The target was the N-acetyltransferase domain-containing protein from Arenimonas.

Target sequence: MDTLAGPRLHLRPLSPGDAALYAGLYADPDTMRHVLPPAAGERARRAFDAALAASTRPWPTARVWTLVRPPETQAFGLVGLDPDGLGGAEVGAMIPPARQGQGYATEALALLAAHAFKELGLVSLHTRHADGHGLAEGLMRRLGFEPAPRQDGPHPVRWRLSRARWQALQGDK

Starting minibinder: MWKEVSKELALVAKDYDFKVVEKDGKFYVDVDQARKLYPEASQSSSFKPNPLYEILSAEGGVEI

Every structure and binding outcome here was a computational prediction, and none came from an assay.

The first mutant carried K48R, at a binder loop lysine that lay against target V35 and M94. Per the model, the swap probably did not alter affinity, and the starting design remained the parent. The arginine reached target D82, E90 and V91 and formed a salt bridge with D82, apparently an even trade for the hydrophobic contacts it left.

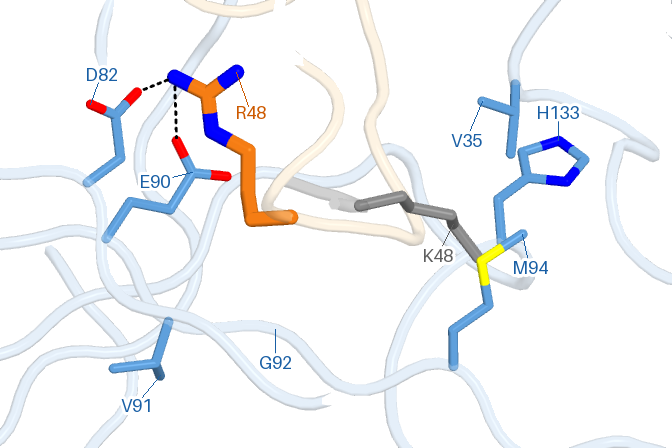
K48R near target V35, D82, E90 and M94, with the old side chain gray, the new one orange and target residues blue. Only one of the repeated predictions is pictured each time, with dashes for its possible hydrogen bonds; only those that persist from model to model count as bonds in the text.

S42L replaced a serine in the same loop whose backbone hydrogen-bonded to target H155. With this swap, the modelled complex seemed more tightly bound, and the mutant became the parent. Leucine rested against H155, while binder N50 lost a hydrogen bond to target Y26. The added nonpolar surface may have helped, as may a resettling of the loop.

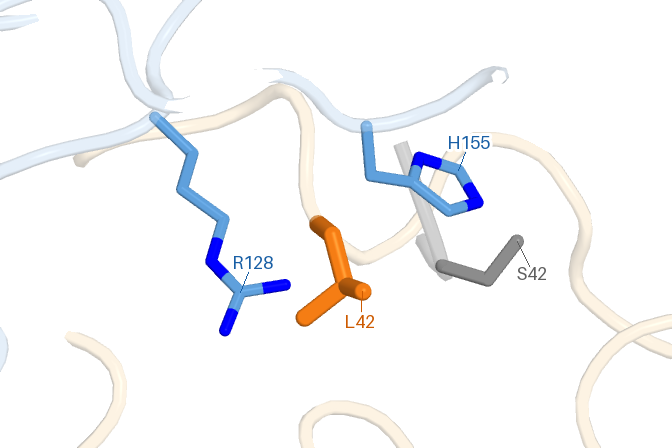
S42L with target R128 and H155, the old binder overlaid on the new pose.

Y16W and P49A came together. Binder Y16, in the first helix, touched target L36 and P37 and hydrogen-bonded to the P37 backbone, while loop residue P49 touched target V64. The pair was expected to weaken binding and was dropped. Tryptophan lay against target L36, A39 and R43 without the P37 bond, and alanine met target L78 and made a backbone hydrogen bond to Y22. Losing either the tyrosine hydroxyl or the proline's rigidity could have been responsible.

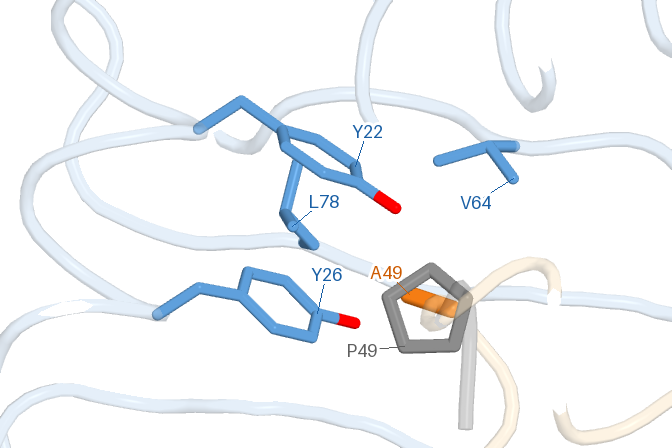
P49A with target Y22, Y26, V64 and L78.

The next mutant combined S45P and K48F in the loop. In the parent, S45 touched target L135, and K48 now only grazed target Y26 and E90. The prediction made this a neutral pair for binding, so the parent stayed. Proline met target H129, and phenylalanine spread over the strand residues G80 to D82 and E90 to G92. The contacts did not explain why this wider coverage brought no gain.

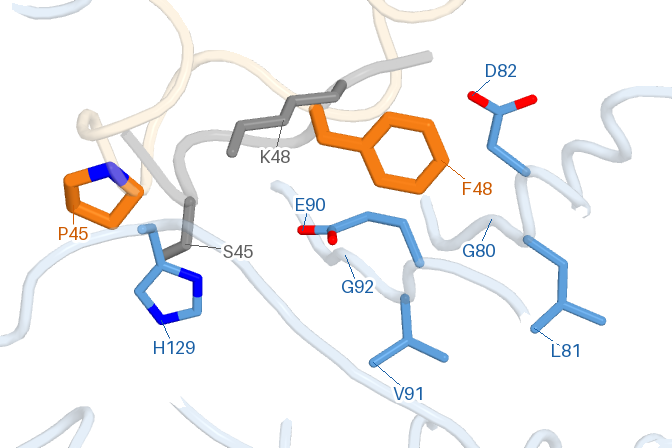
S45P and K48F with target G80, D82, E90, G92 and H129.

K48F, again replacing the loosely engaged lysine, was then paired with D15E. Binder D15, in the first helix, formed a salt bridge with target R46 and lay against R43, to which its backbone hydrogen-bonded. Against the parent, predicted binding was far weaker, and the mutant was discarded. No reliable pose emerged. Since K48F had been tolerated alongside S45P, suspicion fell on glutamate's extra length beside the arginines, although D15E was never tested alone.

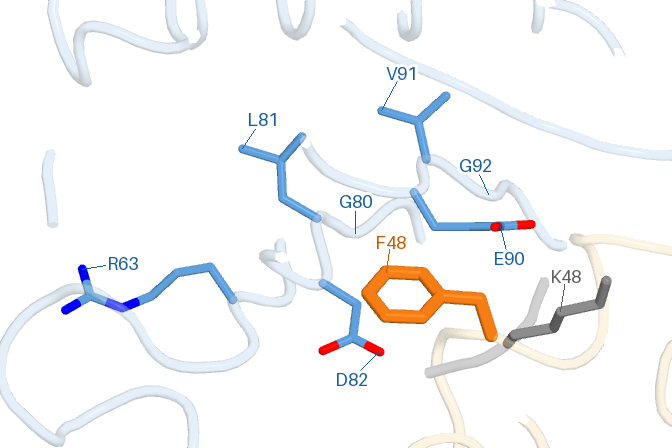
K48F with target R63, G80, D82 and E90.

G60K changed a binder loop glycine that had no lasting contact with the target. Per the model, affinity was probably unaltered, and the swap was not kept. The lysine found no steady partner either, which likely explained the lack of effect.

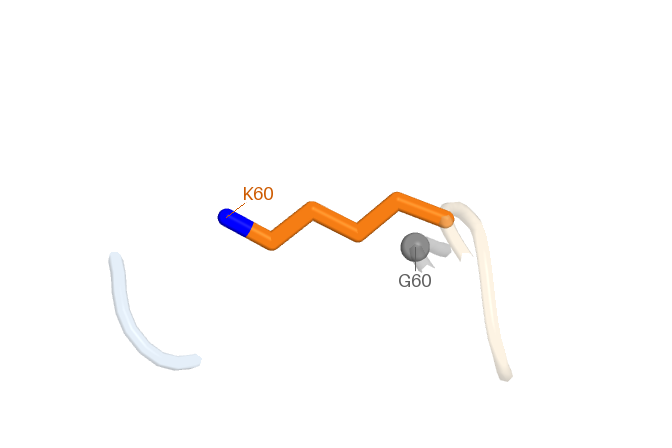
G60K, with no target residue near enough to draw.

S45D and E54L replaced the serine touching target L135 and a third-helix glutamate salt-bridged to target R57. With both, the modelled complex seemed more loosely bound, and the parent was retained. Aspartate hydrogen-bonded to target H133 and the A130 backbone, and leucine touched target A62 and D82. The new bonds may not have repaid the loss of the salt bridge and of binder Y16's hold on target P37.

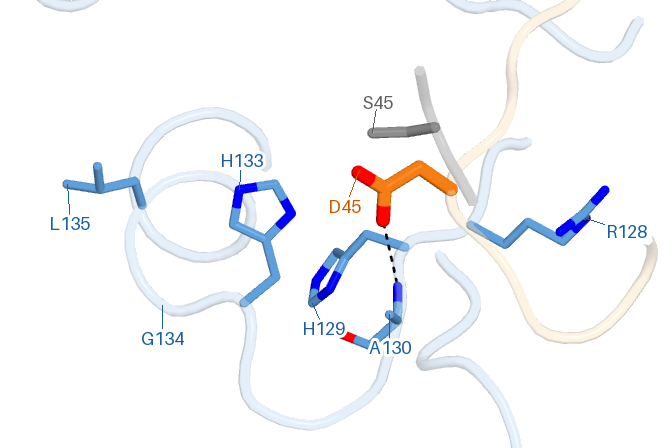
S45D with target H129, A130, H133 and L135.

P49A was then tried alone, removing the proline that touched target V64. It was expected to weaken binding and was set aside. Alanine kept the V64 contact and added a backbone hydrogen bond to target Y22, but binder L42 left target H155. In this parent, the proline may have helped hold the loop in place.

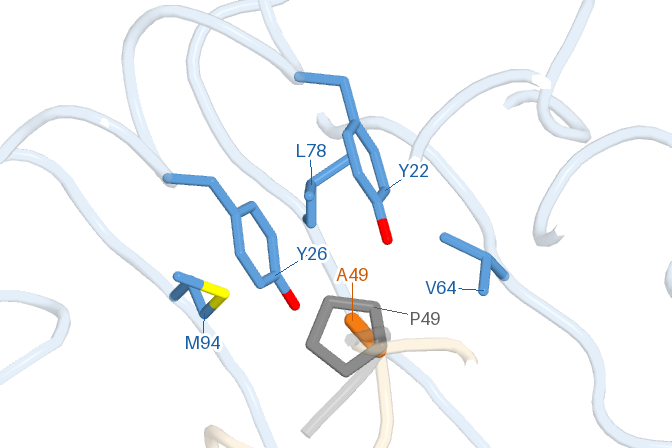
P49A with target Y22, Y26, V64, L78 and M94.

L11F and L42S changed a first-helix leucine lying against target R46 and the loop leucine on target H155. In the prediction, this amounted to a downgrade to binding, and neither was kept. Phenylalanine scarcely reached R46, and serine regained its backbone hydrogen bond to H155. Undoing S42L could have accounted for the decline, leaving the effect of L11F uncertain.

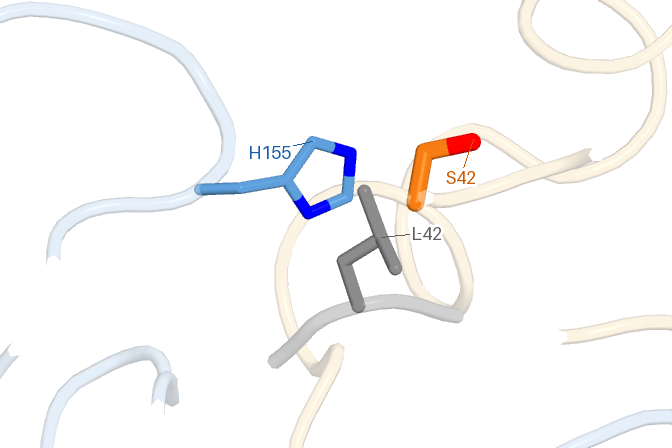
L42S with target H155, the old binder overlaid on the new pose.

F47A was combined with P49A. Binder F47 lay against target A93 and hydrogen-bonded through its backbone to A93 and Y26, while P49 touched target V64. Compared with the parent, predicted binding was stronger, and both swaps were carried forward. Binder A47 touched target V35, A49 settled against target Y22, Y26 and M94, and L42 left target H155. Because P49A alone had been unfavorable, removing the bulky ring probably let the loop sit in a way that suited alanine at 49.

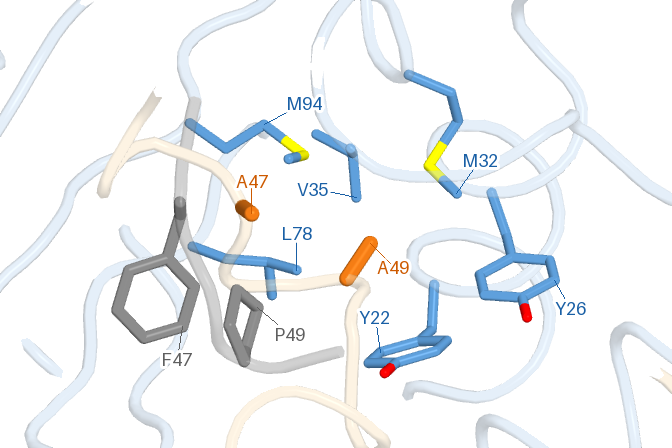
F47A and P49A with target Y22, Y26, V35 and M94, the old binder overlaid on the new pose.

A47Q replaced the binder's new alanine, which touched only target V35. Per the model, it probably boosted affinity greatly, and this mutant became the parent. Glutamine lay against target L78, G92, A93 and M94 and hydrogen-bonded to Y26 and the G80 backbone. Binder S45 traded its hydrogen bond to target E90 for one to the A93 backbone, and binder E40 engaged target H34. A slim side chain ending in an amide likely suited this site by filling space while satisfying its polar groups.

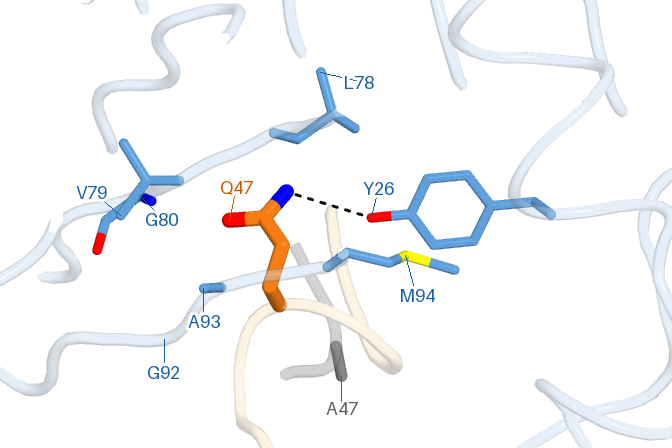
A47Q with target Y26, L78, G80, G92, A93 and M94.

E8V changed a first-helix glutamate that touched target A50 and A53 and formed a salt bridge with R57. With this swap, the modelled complex seemed far more loosely bound, so it was rejected. Valine kept only A50, the pose shifted, and binder S45 returned to target E90. Short and uncharged, valine could not pair with R57, which may have unseated the helix.

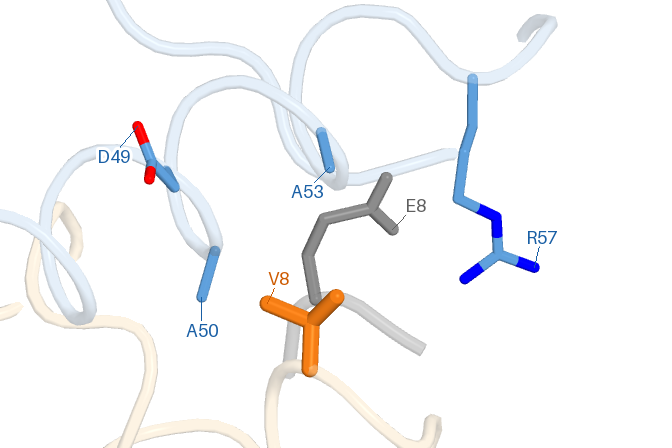
E8V with target D49, A50, A53 and R57.

L42P altered the loop leucine, whose backbone by now hydrogen-bonded to target R128. It was expected to weaken binding sharply and was not kept. Proline touched target V35 instead, and in the shifted pose binder L11 lost target R46 while Y16 lost L36 and its bond to P37. The loop's path here seemed to influence how the first helix docked.

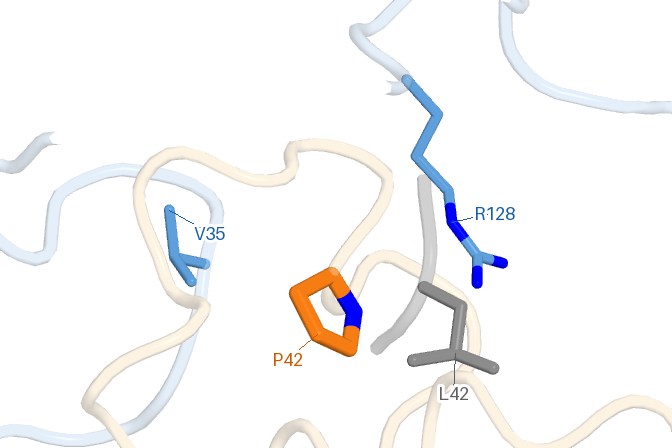
L42P with target V35 and R128.

Q43R replaced a binder loop glutamine resting on target P156. The model rated it a large downgrade to binding, and the parent stood. The new arginine lay against target A130, with a hydrogen bond between their backbones, but the pose moved, parting binder E40 from target H34 and breaking L42's bond to target R128. The longer, charged side chain may have drawn the loop away from those partners.

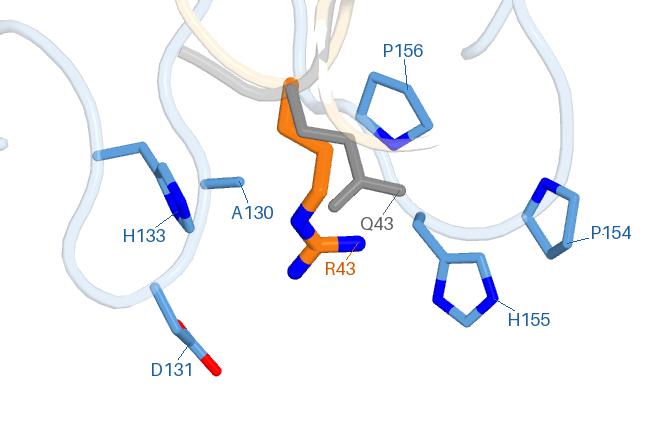
Q43R with target A130, H133, H155 and P156.

L42Q put a polar side chain at the position whose backbone bonded to target R128. Relative to the parent, predicted binding was far weaker, and the swap was dropped. Glutamine moved to target H34, pairing backbone to backbone, and the pose shifted with the same first-helix losses as in L42P. Proline's backbone restrictions were therefore not needed for such a shift. Leucine seemed to favor a productive loop shape, though its contacts did not show why.

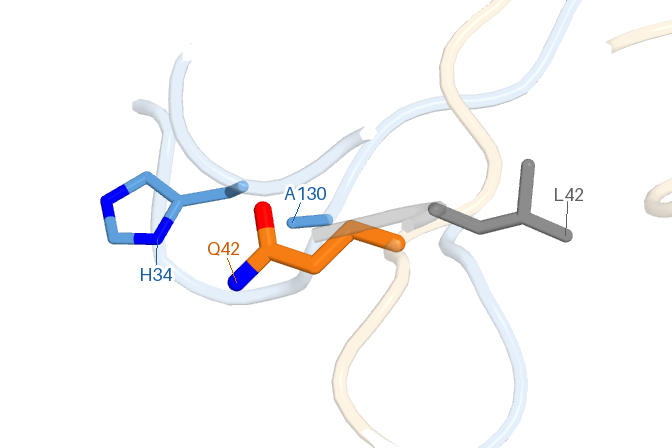
L42Q with target H34 and A130, the old binder overlaid on the new pose.

E40Y changed the loop glutamate that touched and hydrogen-bonded to target H34. Per the model, it probably lowered affinity greatly, and it was not adopted. Tyrosine only brushed target H34 and V35, and as the pose shifted, binder Q47 lost its backbone bond to target Y26. The ring apparently could not replace the carboxylate as a partner for the histidine.

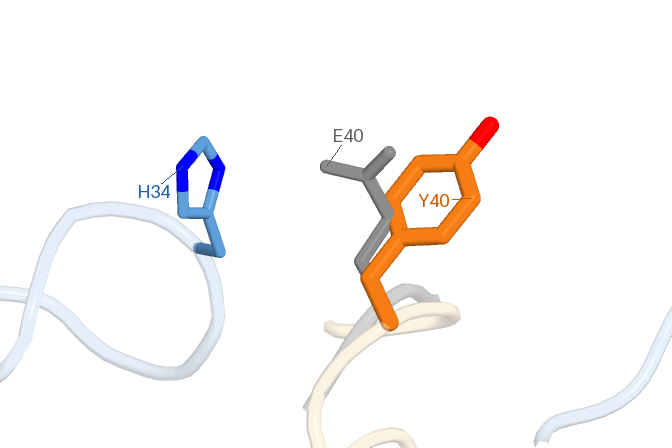
E40Y with target H34.

Y53M replaced a third-helix tyrosine that lay against target D82 and E90 and hydrogen-bonded to R128. With this swap, the modelled complex seemed more loosely bound, and the parent was kept. Methionine hardly reached D82, the pose moved, and binder E40 lost target H34. This charged patch probably favored a flat ring bearing a hydroxyl.

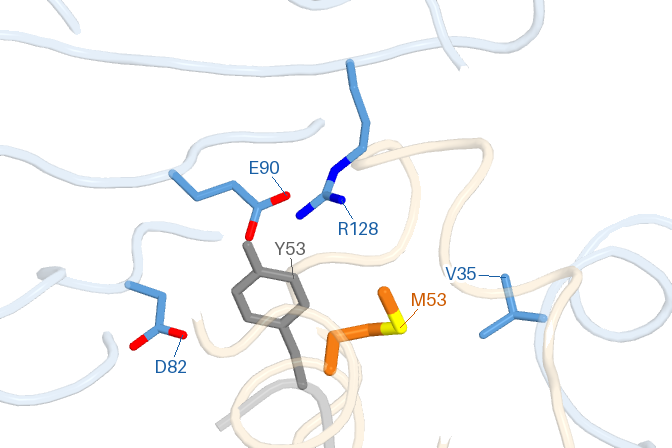
Y53M with target V35, D82, E90 and R128.

The best design overall was the A47Q mutant, which differed from the start by S42L, F47Q and P49A. Its predicted binding was far stronger than the start's, and its interface was modelled with confidence.

Final sequence: MWKEVSKELALVAKDYDFKVVEKDGKFYVDVDQARKLYPEALQSSSQKANPLYEILSAEGGVEI

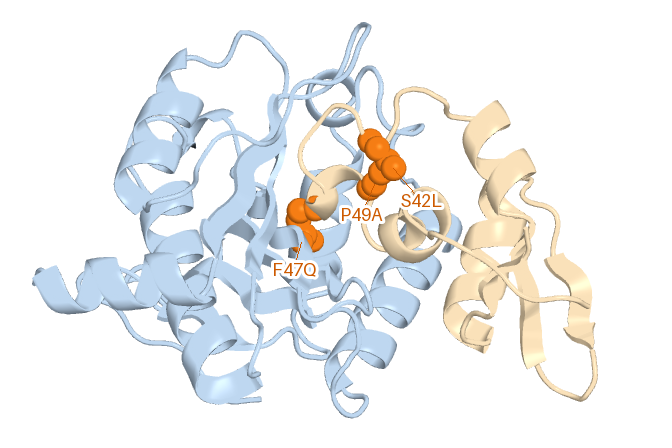
The whole final complex, with the target pale blue, the binder pale orange and the side chains changed from the start as orange spheres.

The predictions favored a binder whose loop placed a glutamine at 47, where it could pack against the target's strands and hydrogen-bond to Y26 and G80. Around it they favored a carboxylate at 40 for target H34, leucine at 42, glutamine at 43 against target P156, and tyrosine at 53 over target D82, E90 and R128. Alanine at 49 was favored only once F47 was gone. On the first helix, they favored glutamate at 8 for target R57. Binder L11 and D15 against target R46, and Y16 on target L36 and P37, also looked worth keeping, although these were changed only in pairs.

The predictions disfavored removing those charged or hydrogen-bonding groups, and putting proline or glutamine at 42 or arginine at 43. Positions 48 and 60 looked more tolerant in the earlier parents. New contacts alone were a poor guide, since several mutants gained hydrogen bonds while the binder slipped away from its partners elsewhere.